# Design review: a nanobody against a phage gp6-like head-tail connector protein

The starting design was a 121-residue nanobody, modelled against a mostly helical surface of the phage gp6-like head-tail connector protein from Erysipelotrichales. All structures and binding outcomes here were computed, not measured.

Target sequence: MDNMAKLTILKNNLQMLNNTNDEYLDSLLEQAESLMKREGIQNDETMDYHMAQIDYAAFLFRKRANLEAPFPDHLRWELNNLLFSQKAR

Starting design: EVQLVESGGRLVRTGGSLRLSCAASGRISSDFLWGWFRQAPGKEREVVAAIDFGDYLSWHADFVKGRFTISRDNAKNTVYLQMNSLKPEDTAVYYCAAVLGVGYGGGMEYWGQGTQVTVSS

This is the structural model for those sequences.
Amino acid sequence: MDNMAKLTILKNNLQMLNNTNDEYLDSLLEQAESLMKREGIQNDETMDYHMAQIDYAAFLFRKRANLEAPFPDHLRWELNNLLFSQKAR
Amino acid sequence: EVQLVESGGRLVRTGGSLRLSCAASGRISSDFLWGWFRQAPGKEREVVAAIDFGDYLSWHADFVKGRFTISRDNAKNTVYLQMNSLKPEDTAVYYCAAVLGVGYGGGMEYWGQGTQVTVSS
Repeated sequence: MDNMAKLTILKNNLQMLNNTNDEYLDSLLEQAESLMKREGIQNDETMDYHMAQIDYAAFLFRKRANLEAPFPDHLRWELNNLLFSQKAR
Repeated sequence: EVQLVESGGRLVRTGGSLRLSCAASGRISSDFLWGWFRQAPGKEREVVAAIDFGDYLSWHADFVKGRFTISRDNAKNTVYLQMNSLKPEDTAVYYCAAVLGVGYGGGMEYWGQGTQVTVSS
């Protein structure tokens, strides 16, 4: 999945109708990849990885607006499944 | 240090059933994912199933298509893999693993030595 497709899905997830935040959202996608790498999750170019990255970036965006936003259970599950599955390698 | 010990691997006929067990020598916290991998001769290791001890959610690989079921017994510190409708393609060494979940700094994992499952035609 290329970066434009990720950005499009992320904007739809956040219900954004314009391009005002595109550069910032791109930086959140990169931050999400870095945070996933720190947890031991490698970018394996799978759809599961890209969807988790997008969901993580969406969480980072919402967390900025609400410091008390909890880490979503669905995101934790996605990341844990990636982490475990990648130990095969 | 925690050790994982798999048991129950043996020779079975096509269509048969088998239950694998993985016992931990010490407590594994609810922050770990616990589950099974397999490696067939000449193939790369692949994930079979996992269970999250914290919220009882489980996942199974598509190639098992509901034939395998992971479960756990917290009192016995043990995870099980129930394998039904076995096929020759399921022949492999099955490994148990426990992996610390995300949010805890990563890097903690335990692996068993493996148990051989052989499915004859």

Numbering runs sequentially along each chain and follows no antibody scheme. The binder's Leu33, Phe37, Val47, Ala50 and Val99 gathered around target Phe84. Target Lys87 lay against binder Phe37, Val99 and Trp111 and formed a salt bridge with Glu109. In CDR2, Leu57 and Trp59 rested on target Trp77. In CDR3, Val102 met target Glu39 and Leu79, while the loop's backbone hydrogen-bonded to target Asn80 and Glu39.

Each candidate was made from the parent, meaning the best design up to that point, and compared with it. All swaps were in the binder.

## 1. F32Y

Variant F32Y, assessed against the target, showed a predicted loss in affinity. The swap added a hydroxyl to a CDR1 ring, but neither residue made a lasting contact with the target, so the contacts did not explain the loss. Phe32 stayed.

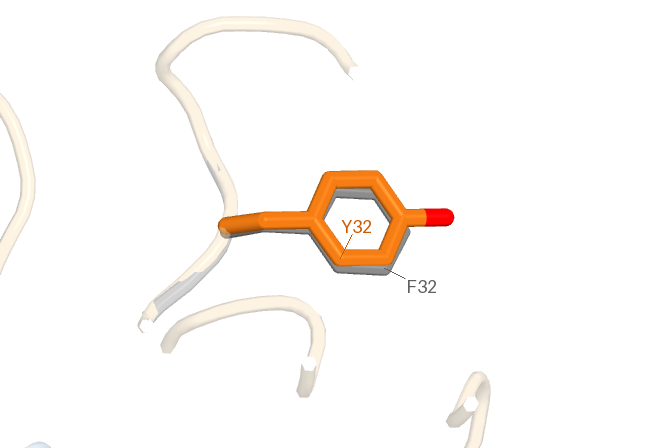
F32Y, with the old side chain gray and the new one orange; target residues, blue in close-ups, are too distant to appear here. Each close-up shows one of several predicted models, with close polar atoms joined by dashes; the discussion ignores those that don't recur across predictions.

## 2. L100D + Y104W

With L100D + Y104W, predicted binding went down sharply. In the parent's CDR3, Leu100 only grazed target Leu83, and Tyr104 grazed target Glu39. The candidate could not be placed reliably and was dropped. A new charge or a larger ring may have disturbed the loop, though neither swap was tested alone.

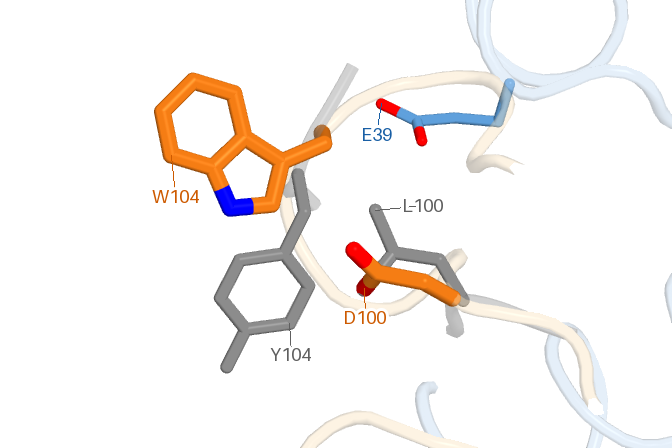
L100D + Y104W overlaid on the parent's pose, with target Glu39.

## 3. L57F + V102H

The computed verdict on L57F + V102H was much worsened binding. Binder Leu57 had lain against target Trp77, and Val102 against target Glu39 and Leu79. No dependable pose emerged, and the parent stood. Polar histidine may have suited the spot beside Leu79 poorly, but the CDR2 swap could also have contributed.

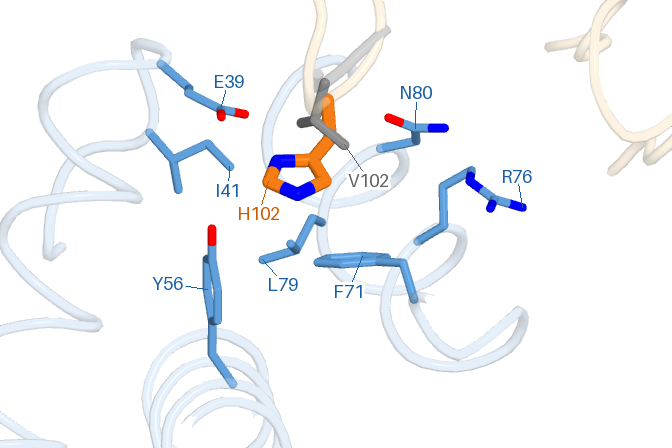
V102H among target residues including Glu39, Phe71, Leu79 and Asn80.

## 4. L57Y

Variant L57Y gave a predicted gain in affinity and became the parent. Like leucine, the CDR2 tyrosine rested on target Trp77. Binder Asp55 gained a hydrogen bond to that tryptophan, while binder Trp59 lost contact with it, and binder Ala97 now met target Phe84. A broad aromatic face probably suited the indole better, although the neighbouring rearrangements may have mattered as well.

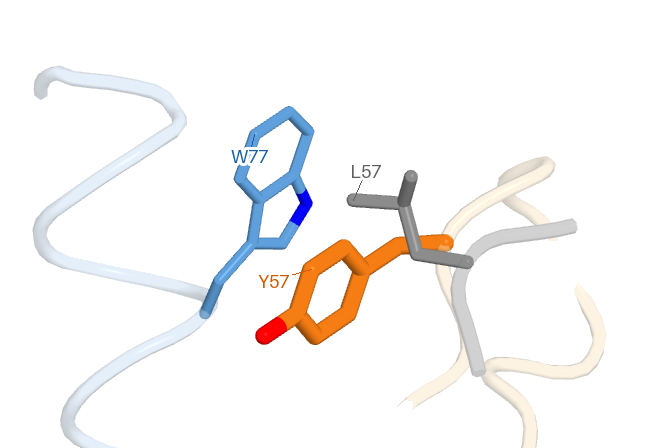
L57Y beside target Trp77.

## 5. G35I + G101F

With G35I + G101F, modelled binding fell steeply. Gly35 in CDR1 had brushed target Phe84, and Gly101 in CDR3 had brushed target Asn80 and Leu83. The candidate had no clear binding pose and was set aside. Glycine allows close approach and unusual backbone angles, so bulk at either site may have crowded the interface or strained the chain.

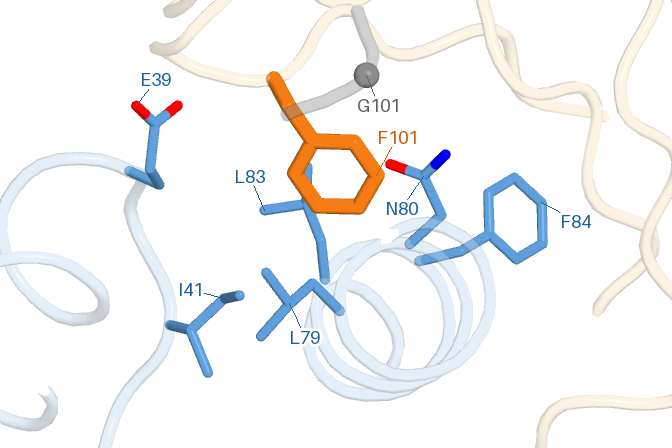
G101F overlaid on the parent's pose, near target Leu79, Asn80, Leu83 and Phe84.

## 6. Y57F + G106R

The verdict on Y57F + G106R was far weaker predicted binding, so the parent stayed. Binder Tyr57 had covered target Trp77, while Gly106 in CDR3 had scarcely reached target Glu39. Arginine might seem a natural partner for that glutamate, yet the complex could not be modelled with confidence. The effects of the lost hydroxyl and the added arginine could not be separated.

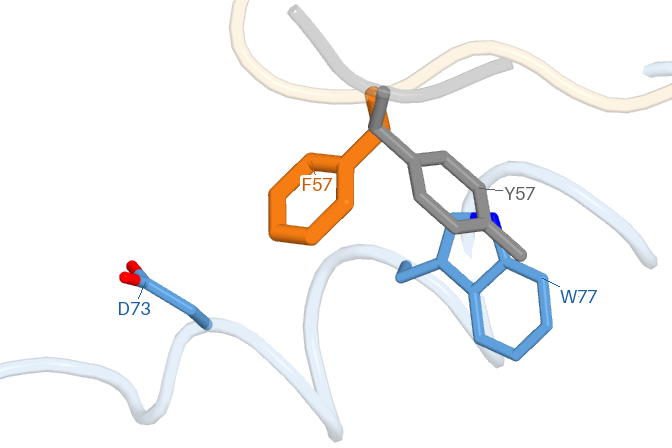
Y57F with target Asp73 and Trp77.

## 7. W59E

Variant W59E showed a large loss in computed affinity and was not kept. In the parent's CDR2, Trp59 spread across target Asn80, Asn81 and Phe84 and hydrogen-bonded to Asn81. Glutamate kept only a faint contact with Asn81. Binder Asp55 also lost its salt bridge to target Arg76 and its hydrogen bond to Trp77, and binder Val102 left target Leu83. The indole apparently supported neighbouring contacts as well as making its own.

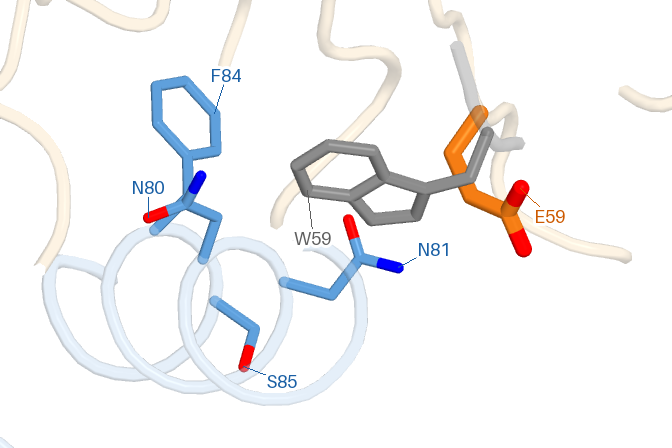
W59E facing target Asn80, Asn81, Phe84 and Ser85.

## 8. W34M + V102I

With W34M + V102I, predicted binding went up, and both swaps were carried forward. Position 34 in CDR1 only skimmed target Phe84 before and after. In CDR3, Ile102 kept valine's contacts with target Glu39, Leu79 and Asn80, including the backbone hydrogen bond, and reached Phe71 and Arg76 while giving up Leu83. The extra carbon plausibly filled this partly nonpolar pocket better, but its effect was not isolated.

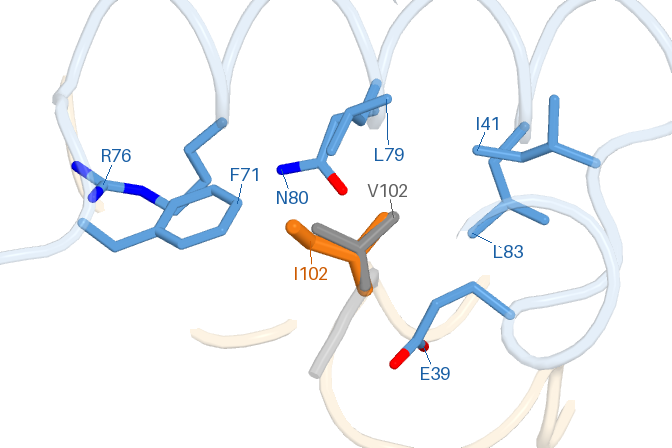
V102I among target residues including Glu39, Phe71, Arg76 and Leu79.

## 9. I102F + E109D

The modelled verdict on I102F + E109D was roughly steady binding, and the parent was retained. Binder Phe102 traded target Phe71 and Arg76 for target Ile41, Tyr56 and Leu83, keeping its backbone bond to Asn80. The shorter Asp109 still formed the salt bridge to target Lys87, and binder Trp59 gained contact with target Phe84. Both CDR3 swaps seemed tolerated, though opposing effects could have cancelled.

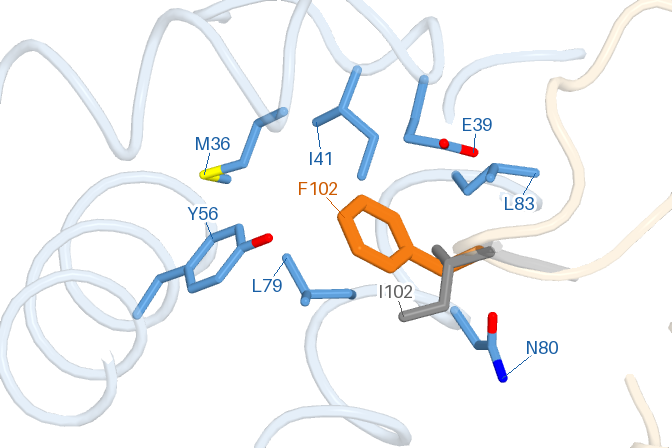
I102F among target residues including Glu39, Ile41, Tyr56 and Leu83.

## 10. Y57R + V99I

Variant Y57R + V99I brought a loss in predicted affinity, and neither swap was kept. Binder Arg57 still lay on target Trp77, while Ile99 in CDR3 held target Phe84 and Lys87 but lost Leu83. The salt bridge from binder Asp55 to target Arg76 disappeared, as did the contact of binder Ala97 with Phe84. Either swap could have been responsible.

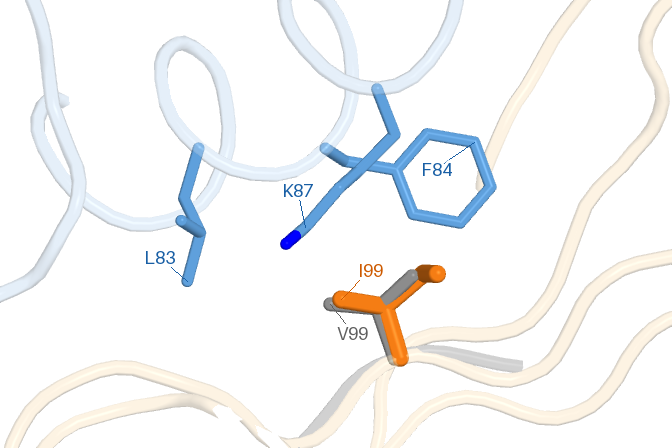
V99I with target Leu83, Phe84 and Lys87.

## 11. G35D + D55N

With G35D + D55N, computed binding dropped heavily. One swap put a charge where binder Gly35 had bordered the nonpolar ring of target Phe84. The other removed the charge that paired binder Asp55 with target Arg76. Both were plausible costs, but no trustworthy pose was available to distinguish them, and the parent remained.

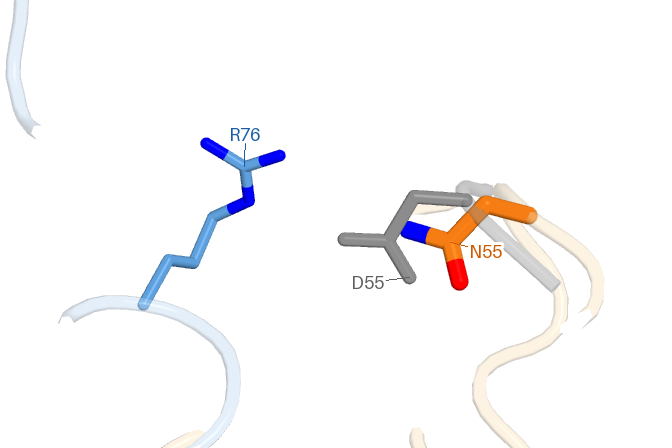
D55N overlaid on the parent's pose, beside target Arg76.

## 12. M34D + A50V

For M34D + A50V, the predicted verdict was greatly worsened binding. Binder Met34 had lightly touched target Phe84, and Ala50 in CDR2 had sat directly against it. The candidate's placement was uncertain, and it was discarded. Valine may have crowded the ring, or aspartate may have unsettled a position that usually faces a nanobody's core.

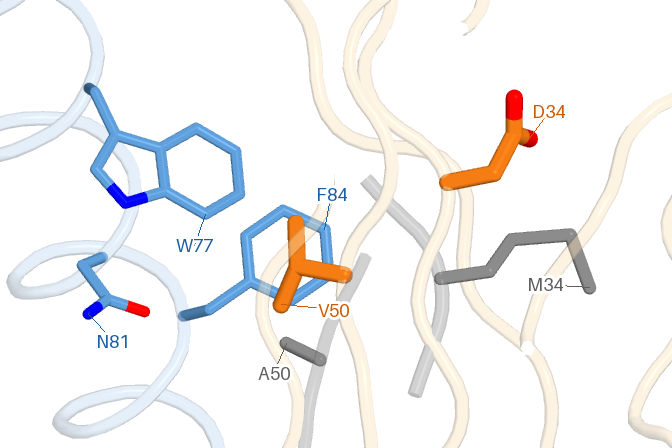
M34D + A50V with target Trp77, Asn81 and Phe84.

## 13. F53L + M108T

Variant F53L + M108T showed a gain in modelled affinity and became the parent. Neither position 53 in CDR2 nor position 108 in CDR3 held a consistent target contact, before or after. An indirect effect on the loops was possible, but the contacts offered no explanation, and neither swap could be credited alone.

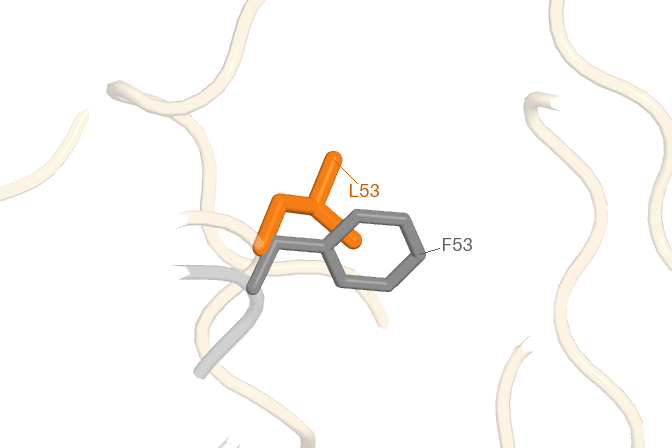
F53L, with no target residue near enough to be drawn.

## 14. V99I

With V99I alone, predicted binding went down, so Val99 stayed. As in candidate 10, isoleucine kept target Phe84 and Lys87 but lost Leu83, and binder Ala97 came away from Phe84. The longer side chain probably disturbed an already snug fit. This swap could therefore have accounted for the earlier loss, leaving the effect of Y57R unresolved.

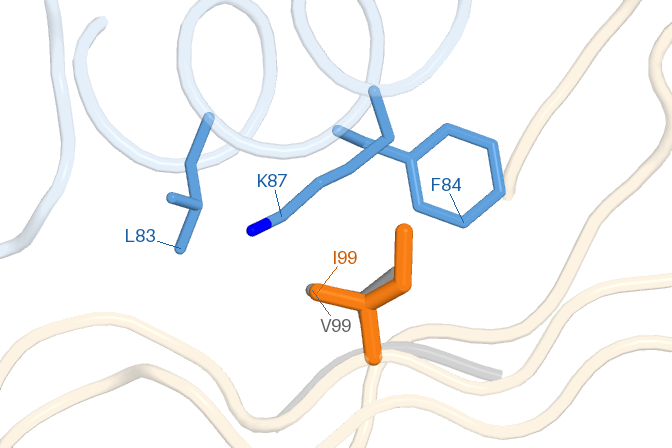
V99I beside target Leu83, Phe84 and Lys87.

## 15. L33F + G35E

The computed verdict on L33F + G35E was far poorer binding, leaving the parent in place. In CDR1, Leu33 had rested on target Asn80 and Phe84, with Gly35 at the edge of the same ring. The candidate found no convincing pose. Both swaps added bulk near Phe84 and one added charge, so crowding or a buried carboxylate was a reasonable suspicion.

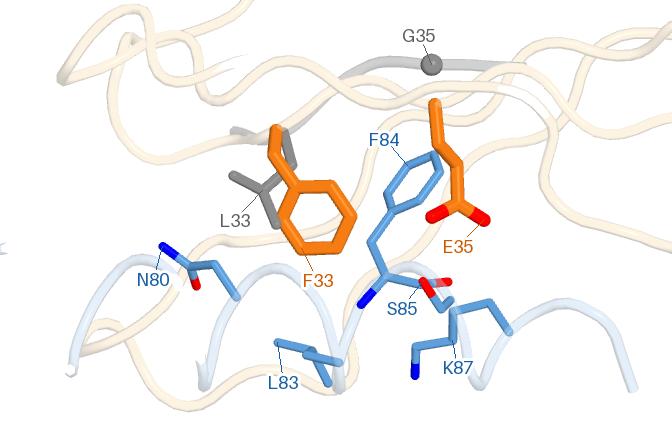
L33F + G35E overlaid on the parent's pose, near target Asn80, Phe84 and Lys87.

## 16. I102D + G103Y

Variant I102D + G103Y produced a large predicted loss in affinity and was dropped. Binder Ile102 had filled the pocket by target Glu39, Phe71 and Leu79, and the backbone of Gly103 had hydrogen-bonded to Glu39. No reliable arrangement replaced these contacts. Aspartate may have sacrificed nonpolar packing and repelled Glu39, while tyrosine may have distorted the CDR3 turn.

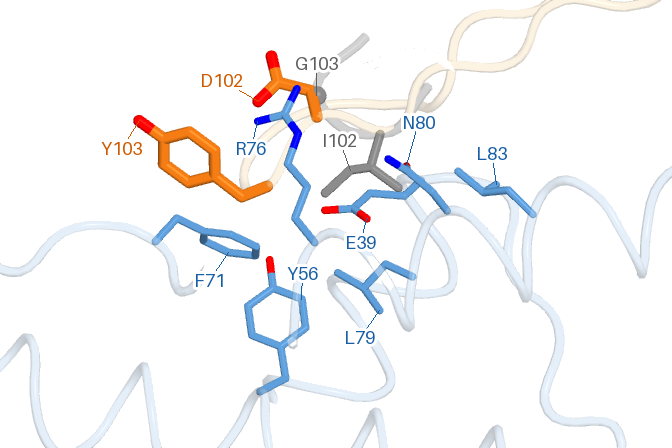
I102D + G103Y among target residues including Glu39, Phe71, Arg76 and Leu79.

## The best design and what the target wants

Candidate 13 ranked best overall. It carried W34M + F53L + L57Y + V102I + M108T and was predicted to bind far better than the start, with a confidently modelled interface.

Final design: EVQLVESGGRLVRTGGSLRLSCAASGRISSDFLMGWFRQAPGKEREVVAAIDLGDYYSWHADFVKGRFTISRDNAKNTVYLQMNSLKPEDTAVYYCAAVLGIGYGGGTEYWGQGTQVTVSS

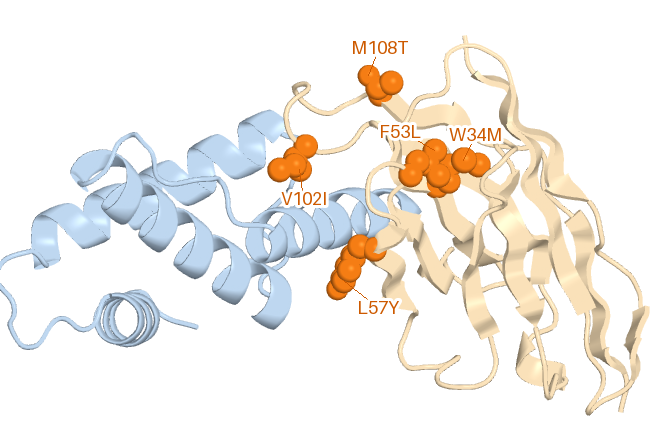
The final complex, with the target pale blue, the binder pale orange and side chains that differ from the start as orange spheres.

The predictions favored a close nonpolar enclosure for target Phe84, built from binder Leu33, Phe37, Val47, Ala50, Trp59, Ala97 and Val99. Single swaps supported valine over isoleucine at 99 and, strongly, tryptophan over glutamate at 59, where the indole also hydrogen-bonded to target Asn81. Nearby, target Lys87 lay against binder Trp111 and paired with an acid at 109, where either glutamate or aspartate made the bridge.

In CDR2, the models preferred tyrosine to leucine at 57 against target Trp77, and the final design paired binder Asp52 and Asp55 with target Arg76. In CDR3, they favored designs with a hydrophobic residue at 102, isoleucine or perhaps phenylalanine, while the backbones of Gly103 and Gly105 hydrogen-bonded to target Glu39.

The predictions argued against extra bulk or charge around target Phe84, polar residues at binder position 102, and replacement of the binder's interface glycines. Every candidate that changed Gly35, Gly101, Gly103 or Gly106 ranked far lower. Each also carried a second swap, so keeping those glycines is a sensible default that remains to be tested one position at a time.